Student: What is the starting design, and how does it sit on its target? I have these sequences.

Target, a carrier domain-containing protein from Bacteroidales: METKVLDILKDVFELDVVDESCSQENCAAWDSMGQLNLVAELEDIFDVSLEPEEIGSMKSYEDIVRILKSKGVE

Starting binder, a nanobody: EVQLVESGGGLVQPGRSLTLSCAASGFISDSDFMGWYRQAPGKQRELVALIFGDLGFYTDSVKGRFTISRDNAKNSIYLQMNSLRPEDTALYYCAKVDRRYVFRPELGDNYWGQGTQVTVSS

Tutor: The binder covers a mostly helical, largely hydrophobic patch. Its F33 in CDR1 and framework L50 rest on target L36, and framework L47 on target M33. In CDR2, F52 and L55 cover target P52 and I55, F57 lies against target Q35 and L36, and the Y58 backbone hydrogen-bonds to target S32. CDR3 places F103 on target M33, L36 and N37, and R99 in a salt bridge with target E43. Numbering is sequential along each chain, without an antibody scheme. All structures and outcomes here are computed, with nothing measured in a lab.

Student: With that design as the reference, what do F33L and Y58S do together?

Tutor: Predicted affinity falls. In the reference, binder F33 touches target L36 and binder Y58 bonds to target S32, but the variant has no reliable placement. Leucine may cover less surface, while serine could in principle keep a backbone bond. Neither mutation can be blamed alone.

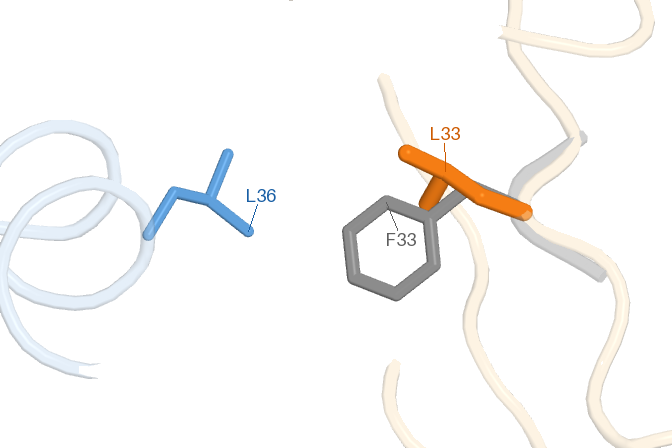
F33L near target L36, overlaid on the reference pose, with the old side chain gray, the new one orange and target residues blue. These views use one predicted model apiece and draw its polar contacts as dashes; the discussion ignores those that don't recur across predictions.

Student: What about F57Y?

Tutor: Predicted affinity falls sharply. The phenylalanine lies against target Q35 and L36, and where the tyrosine would sit is uncertain. The only addition is a hydroxyl, which suggests that this site lacks either room or a hydrogen-bond partner for it.

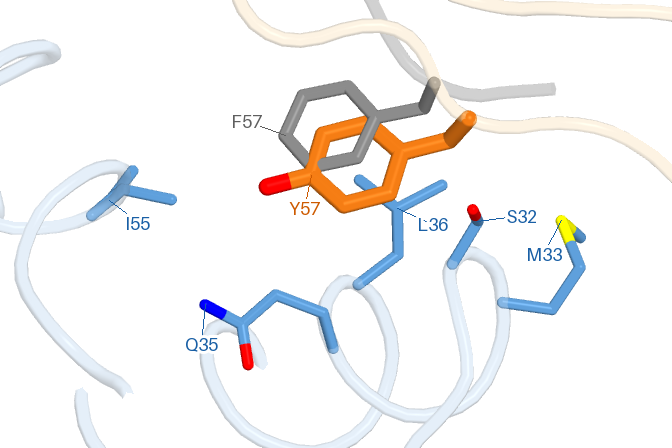
F57Y with target S32, M33, Q35, L36 and I55.

Student: And G53W with R99H?

Tutor: There is a large fall in predicted affinity. Binder G53 only grazes target P52, while binder R99 pairs with target E43. The new contacts are unresolved, but histidine is shorter and mostly uncharged, so it probably loses the salt bridge. Tryptophan may also crowd the CDR2 loop.

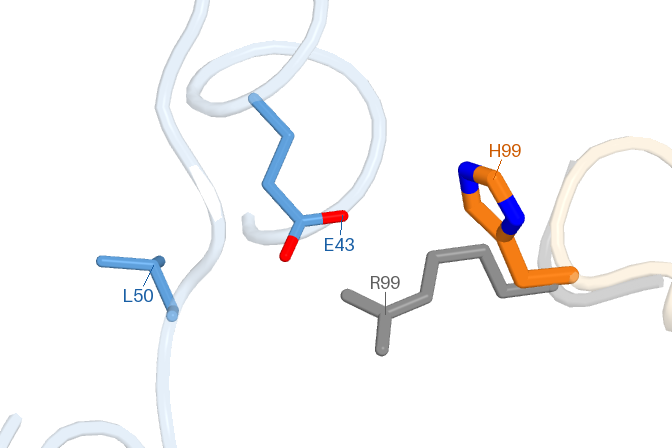
R99H overlaid on the reference pose, with target E43 and L50.

Student: How does T59A fare?

Tutor: Predicted affinity holds about level, and the reference stays. Threonine and alanine both just brush target M33, so there seems little to lose. Binder L55 also loses its packing against target P52, at no evident cost.

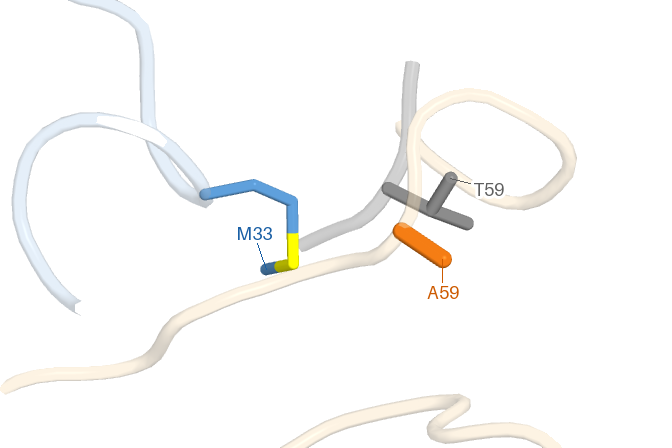
T59A beside target M33.

Student: What happens with G53M, L55F and F57W?

Tutor: Together they make predicted affinity fall. In the reference, binder G53 skims target P52, binder L55 covers target P52, I55 and G56, and binder F57 meets target Q35 and L36. All three grow and may overfill the space under CDR2, though no dependable structure shows it.

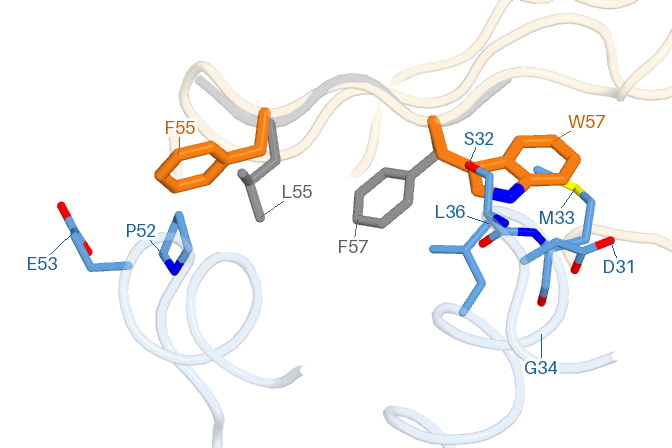
F57W and L55F overlaid on the reference pose, with target residues including S32, M33, L36 and P52.

Student: And F57L with F103L?

Tutor: This variant's predicted affinity falls. Both original rings touch target L36, and the leucines cannot be placed with confidence. Leucine is hydrophobic but lacks a broad, flat face, which could matter at either position.

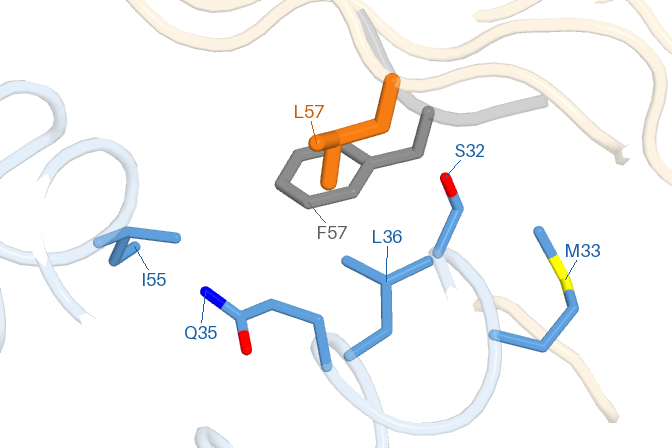
F57L among target S32, M33, Q35, L36 and I55.

Student: What does F57A do alone?

Tutor: Predicted affinity falls here too. Alanine removes the ring that lies on target Q35 and L36, presumably leaving a gap, although the variant's binding geometry is unclear. Taken with F57Y, this suggests a need for nonpolar bulk, with an added hydroxyl costing more than a missing ring.

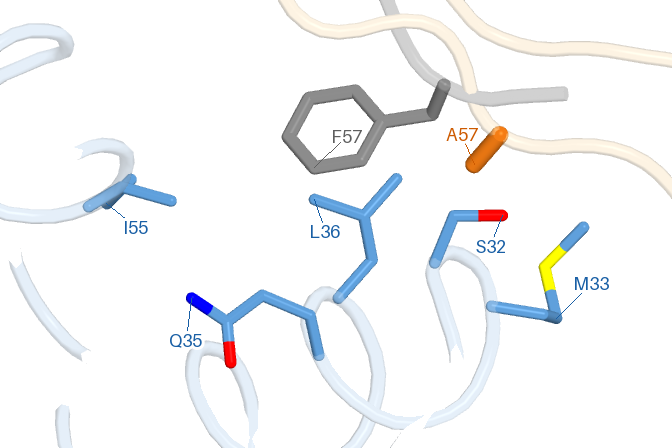
F57A with target S32, M33, Q35, L36 and I55.

Student: How about F52W, L55Y and F103E?

Tutor: Predicted affinity falls steeply. Binder F52 and L55 share target P52 and I55, and binder F103 covers target M33, L36 and N37. No trustworthy arrangement emerges for the variant. Larger rings could crowd the first patch, and glutamate would bring charge to the mostly nonpolar second.

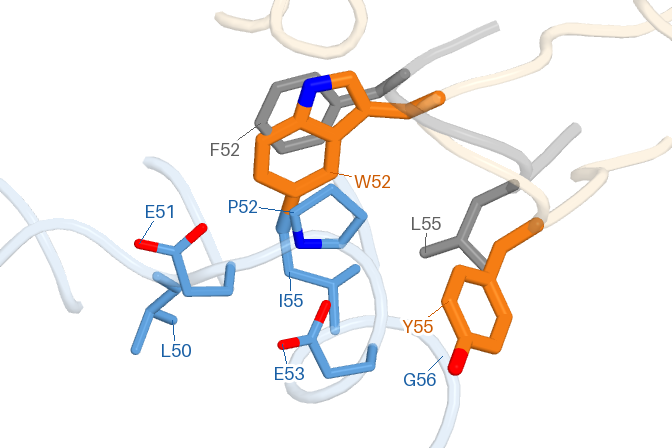
F52W and L55Y with target residues including E51, P52, I55 and G56.

Student: And F52W by itself?

Tutor: It is enough for a large fall in predicted affinity. Phenylalanine fits against target P52 and I55, while the tryptophan variant has no clear docking. I infer that the double ring is too bulky there.

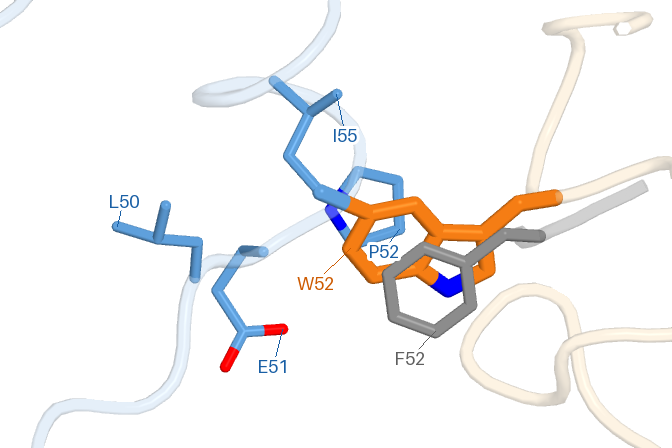
F52W beside target L50, E51, P52 and I55.

Student: What comes of F33L, Y58L and R99N?

Tutor: Predicted affinity falls a long way. The original residues contact target L36, S32 and E43 respectively, and their replacements cannot be located reliably. Short, neutral asparagine cannot form a salt bridge, a plausible cause, but the other mutations may contribute.

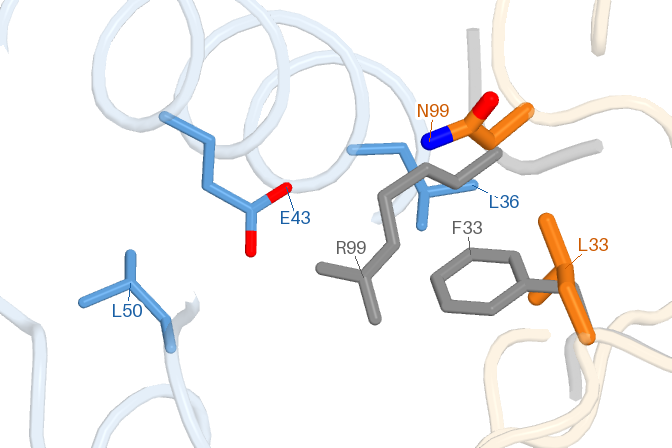
R99N and F33L overlaid on the reference pose, with target L36, E43 and L50.

Student: What about F33M with F52I?

Tutor: Predicted affinity rises, and this variant becomes the reference. Binder I52 keeps the packing on target P52 and I55, binder M33 touches target L36 more lightly than the ring does, and binder S31 gains a hydrogen bond to target E51. A smaller hydrophobe at 52 may let the loops settle better, consistent with F52W, but the two mutations are not separated.

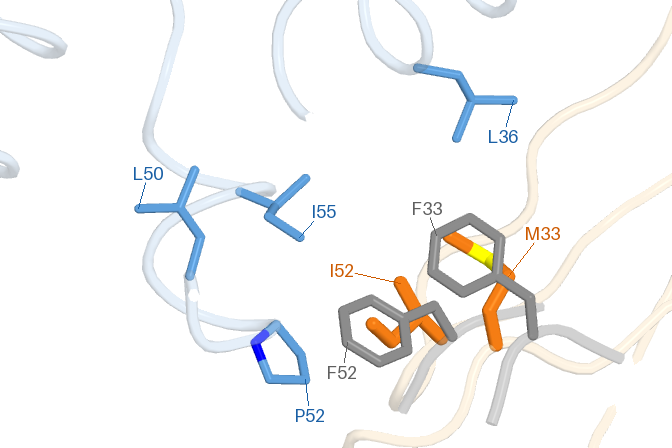
F52I and F33M with target L36, L50, P52 and I55.

Student: From that reference, what does R99Y do?

Tutor: Predicted affinity falls heavily. Here binder R99 makes both the salt bridge to target E43 and a hydrogen bond to the backbone of target L50. Tyrosine's contacts are undetermined, but this single mutation suggests that arginine's charge and flexible reach matter.

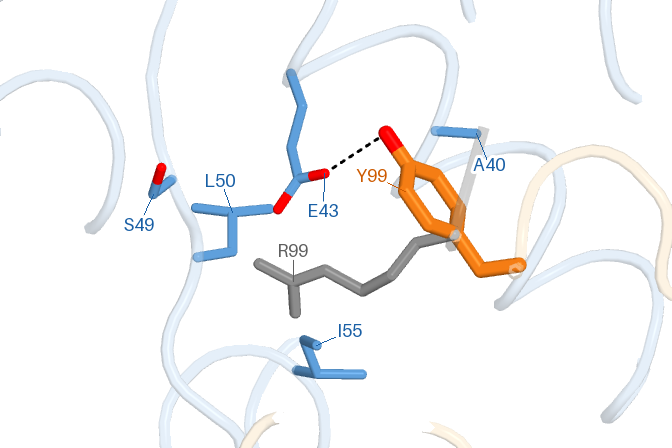
R99Y with target A40, E43, S49, L50 and I55.

Student: And F57L with T59R?

Tutor: The pair brings a steep fall in predicted affinity. Binder F57 now lies on target S32, Q35 and L36, and binder T59 grazes target M33. The variant has no settled position. Losing the ring probably hurts, and a long, charged arginine may sit poorly beside that methionine.

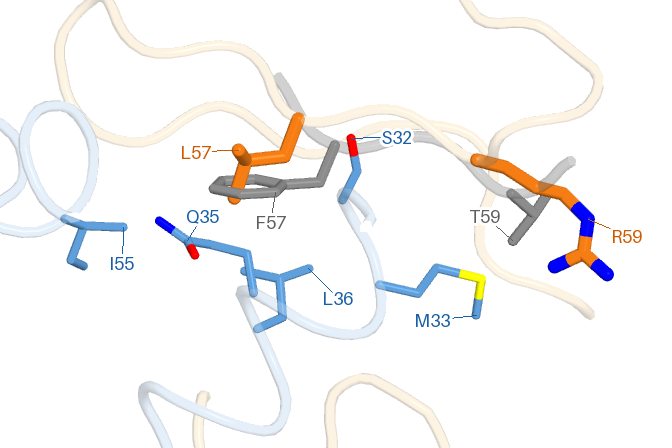
F57L and T59R with target S32, M33, Q35, L36 and I55.

Student: How do D30S, M33F and F103L fare?

Tutor: Predicted affinity rises, so all three carry into a new reference. Binder S30, like the aspartate, only skims target P52. The restored binder F33 brushes target I55 instead of L36, and binder L103 keeps only light contact with target M33 and N37. Meanwhile binder T59 settles against target M33. Removing a negative charge may help against this acidic target, but the contacts give no clear explanation.

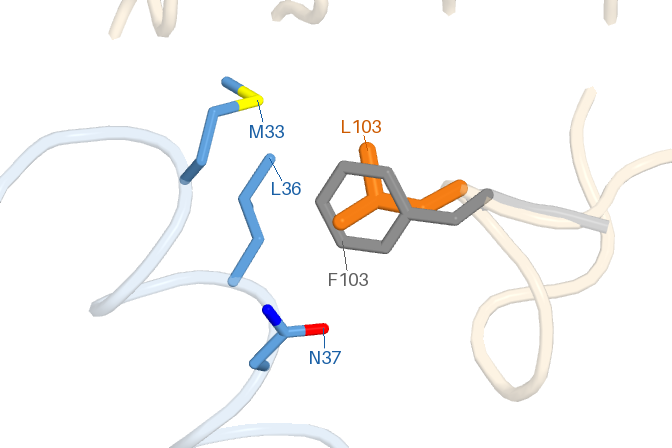
F103L beside target M33, L36 and N37.

Student: What if L103F puts that ring back?

Tutor: Predicted affinity is essentially unchanged, and the reference keeps leucine. The ring regains its packing on target M33, L36 and N37, while binder T59 loses its hold on target M33. These may offset each other, and the preceding gain probably owes little to F103L.

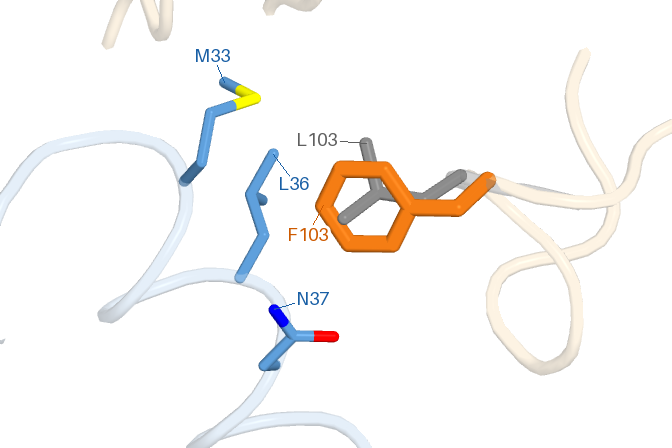
L103F beside target M33, L36 and N37.

Student: And F33Y?

Tutor: With tyrosine, predicted affinity rises, making this the reference. Phenylalanine only brushes target I55, whereas tyrosine also reaches lightly to target V39 and E43. Its hydroxyl may suit the polar edge of the patch, though no hydrogen bond is predicted.

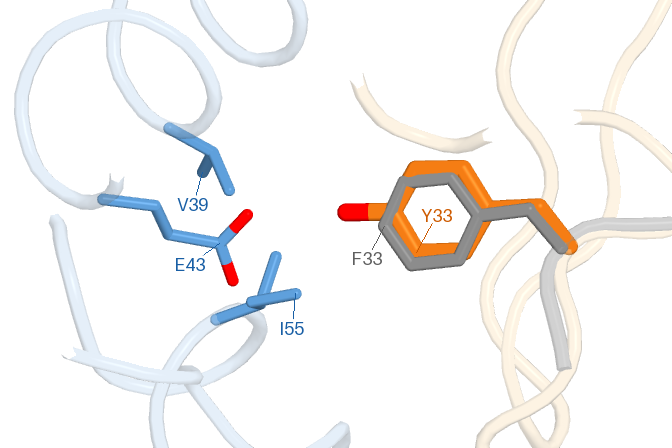
F33Y with target V39, E43 and I55.

Student: What do I52M and Y58Q do?

Tutor: Predicted affinity falls sharply. Binder I52 sits on target P52 and I55, and the binder's Y58 backbone bonds to target S32, but the variant's contacts are uncertain. Flexible methionine may fit less snugly than branched isoleucine, or the tyrosine ring may help support CDR2.

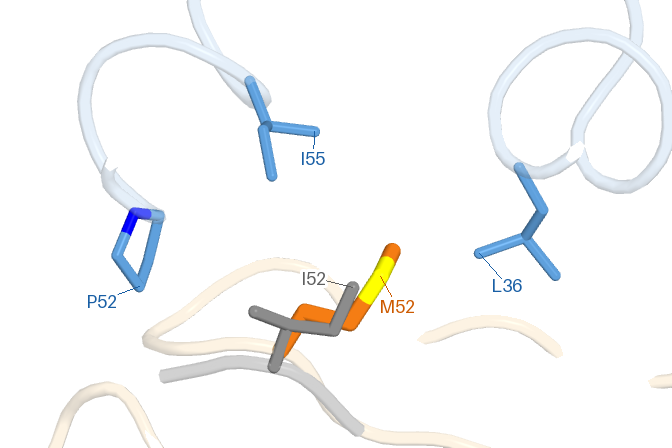
I52M with target L36, P52 and I55.

Student: How about L55M with L103N?

Tutor: They cause a fall in predicted affinity. Binder M55 covers target P52, I55 and G56 just as leucine does, and binder N103 trades light contacts for a hydrogen bond to target N37. The contacts do not explain the loss. Possibly the new bond fails to repay the cost of stripping water from asparagine.

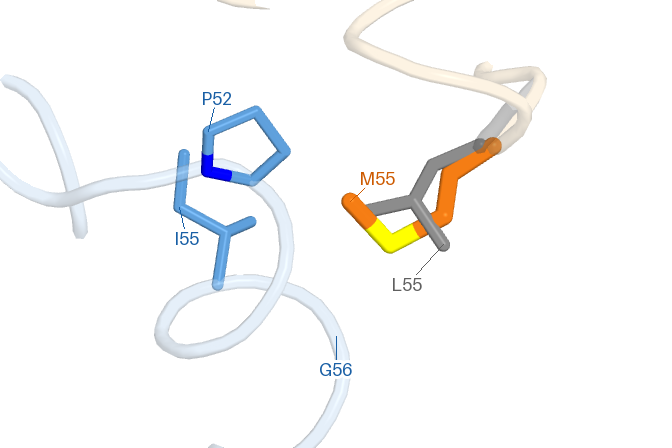
L55M against target P52, I55 and G56.

Student: And L55E, Y58Q and L103F?

Tutor: Predicted affinity falls by a wide margin. Binder E55 keeps target G56 but loses target P52 and I55. Binder Q58 retains the backbone bond to target S32, and binder F103 again covers target M33, L36 and N37. Since L103F alone is about neutral in an earlier reference, charge on the hydrophobic patch is a likely cause, though Y58Q may share the blame.

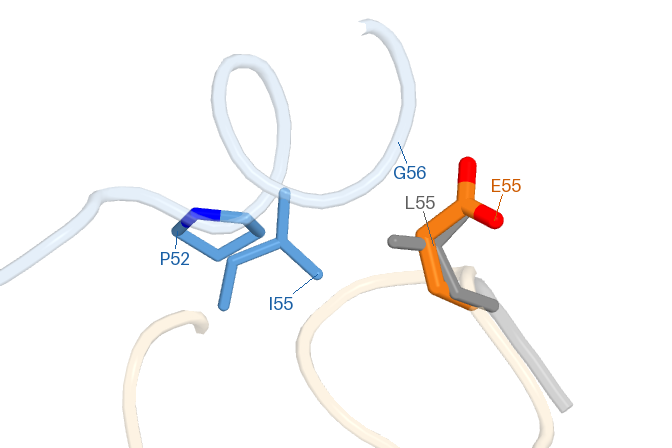
L55E with target P52, I55 and G56.

Student: Which design ranks best overall?

Tutor: The one carrying D30S, F33Y, F52I and F103L, whose predicted affinity is far above the start's and whose interface is modelled with confidence.

Its sequence is: EVQLVESGGGLVQPGRSLTLSCAASGFISSSDYMGWYRQAPGKQRELVALIIGDLGFYTDSVKGRFTISRDNAKNSIYLQMNSLRPEDTALYYCAKVDRRYVLRPELGDNYWGQGTQVTVSS

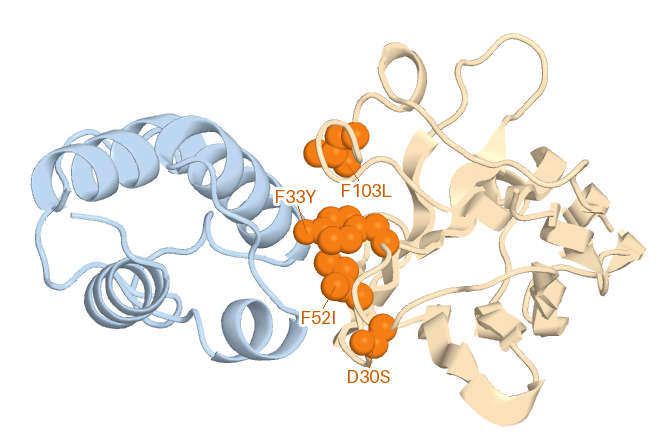
The whole final complex, with the target pale blue, the binder pale orange and side chains that differ from the start as orange spheres.

Student: So what does this target want from a binder?

Tutor: The predictions favor closely fitted hydrophobic contacts with a charged anchor beside them. Single mutations make the strongest case for binder F57 against target S32, Q35 and L36, and for binder R99 reaching target E43 and the target's L50 backbone. They also favor tyrosine over phenylalanine at binder position 33.

Target P52 and I55 appear to suit medium-sized aliphatic side chains, binder I52 and L55, though that evidence comes mostly from combined mutations. Binder L47, L50 and T59 complete the cover of target M33 and L36, and binder S31 and the Y58 backbone add hydrogen bonds. Binder position 103 accepts leucine or phenylalanine.

In the binder, the predictions argue against adding a hydroxyl or removing the ring at 57, placing tryptophan at 52, and replacing arginine at 99. Less certainly, they disfavor charge at 55, polar residues at 103 and giving up tyrosine at 58.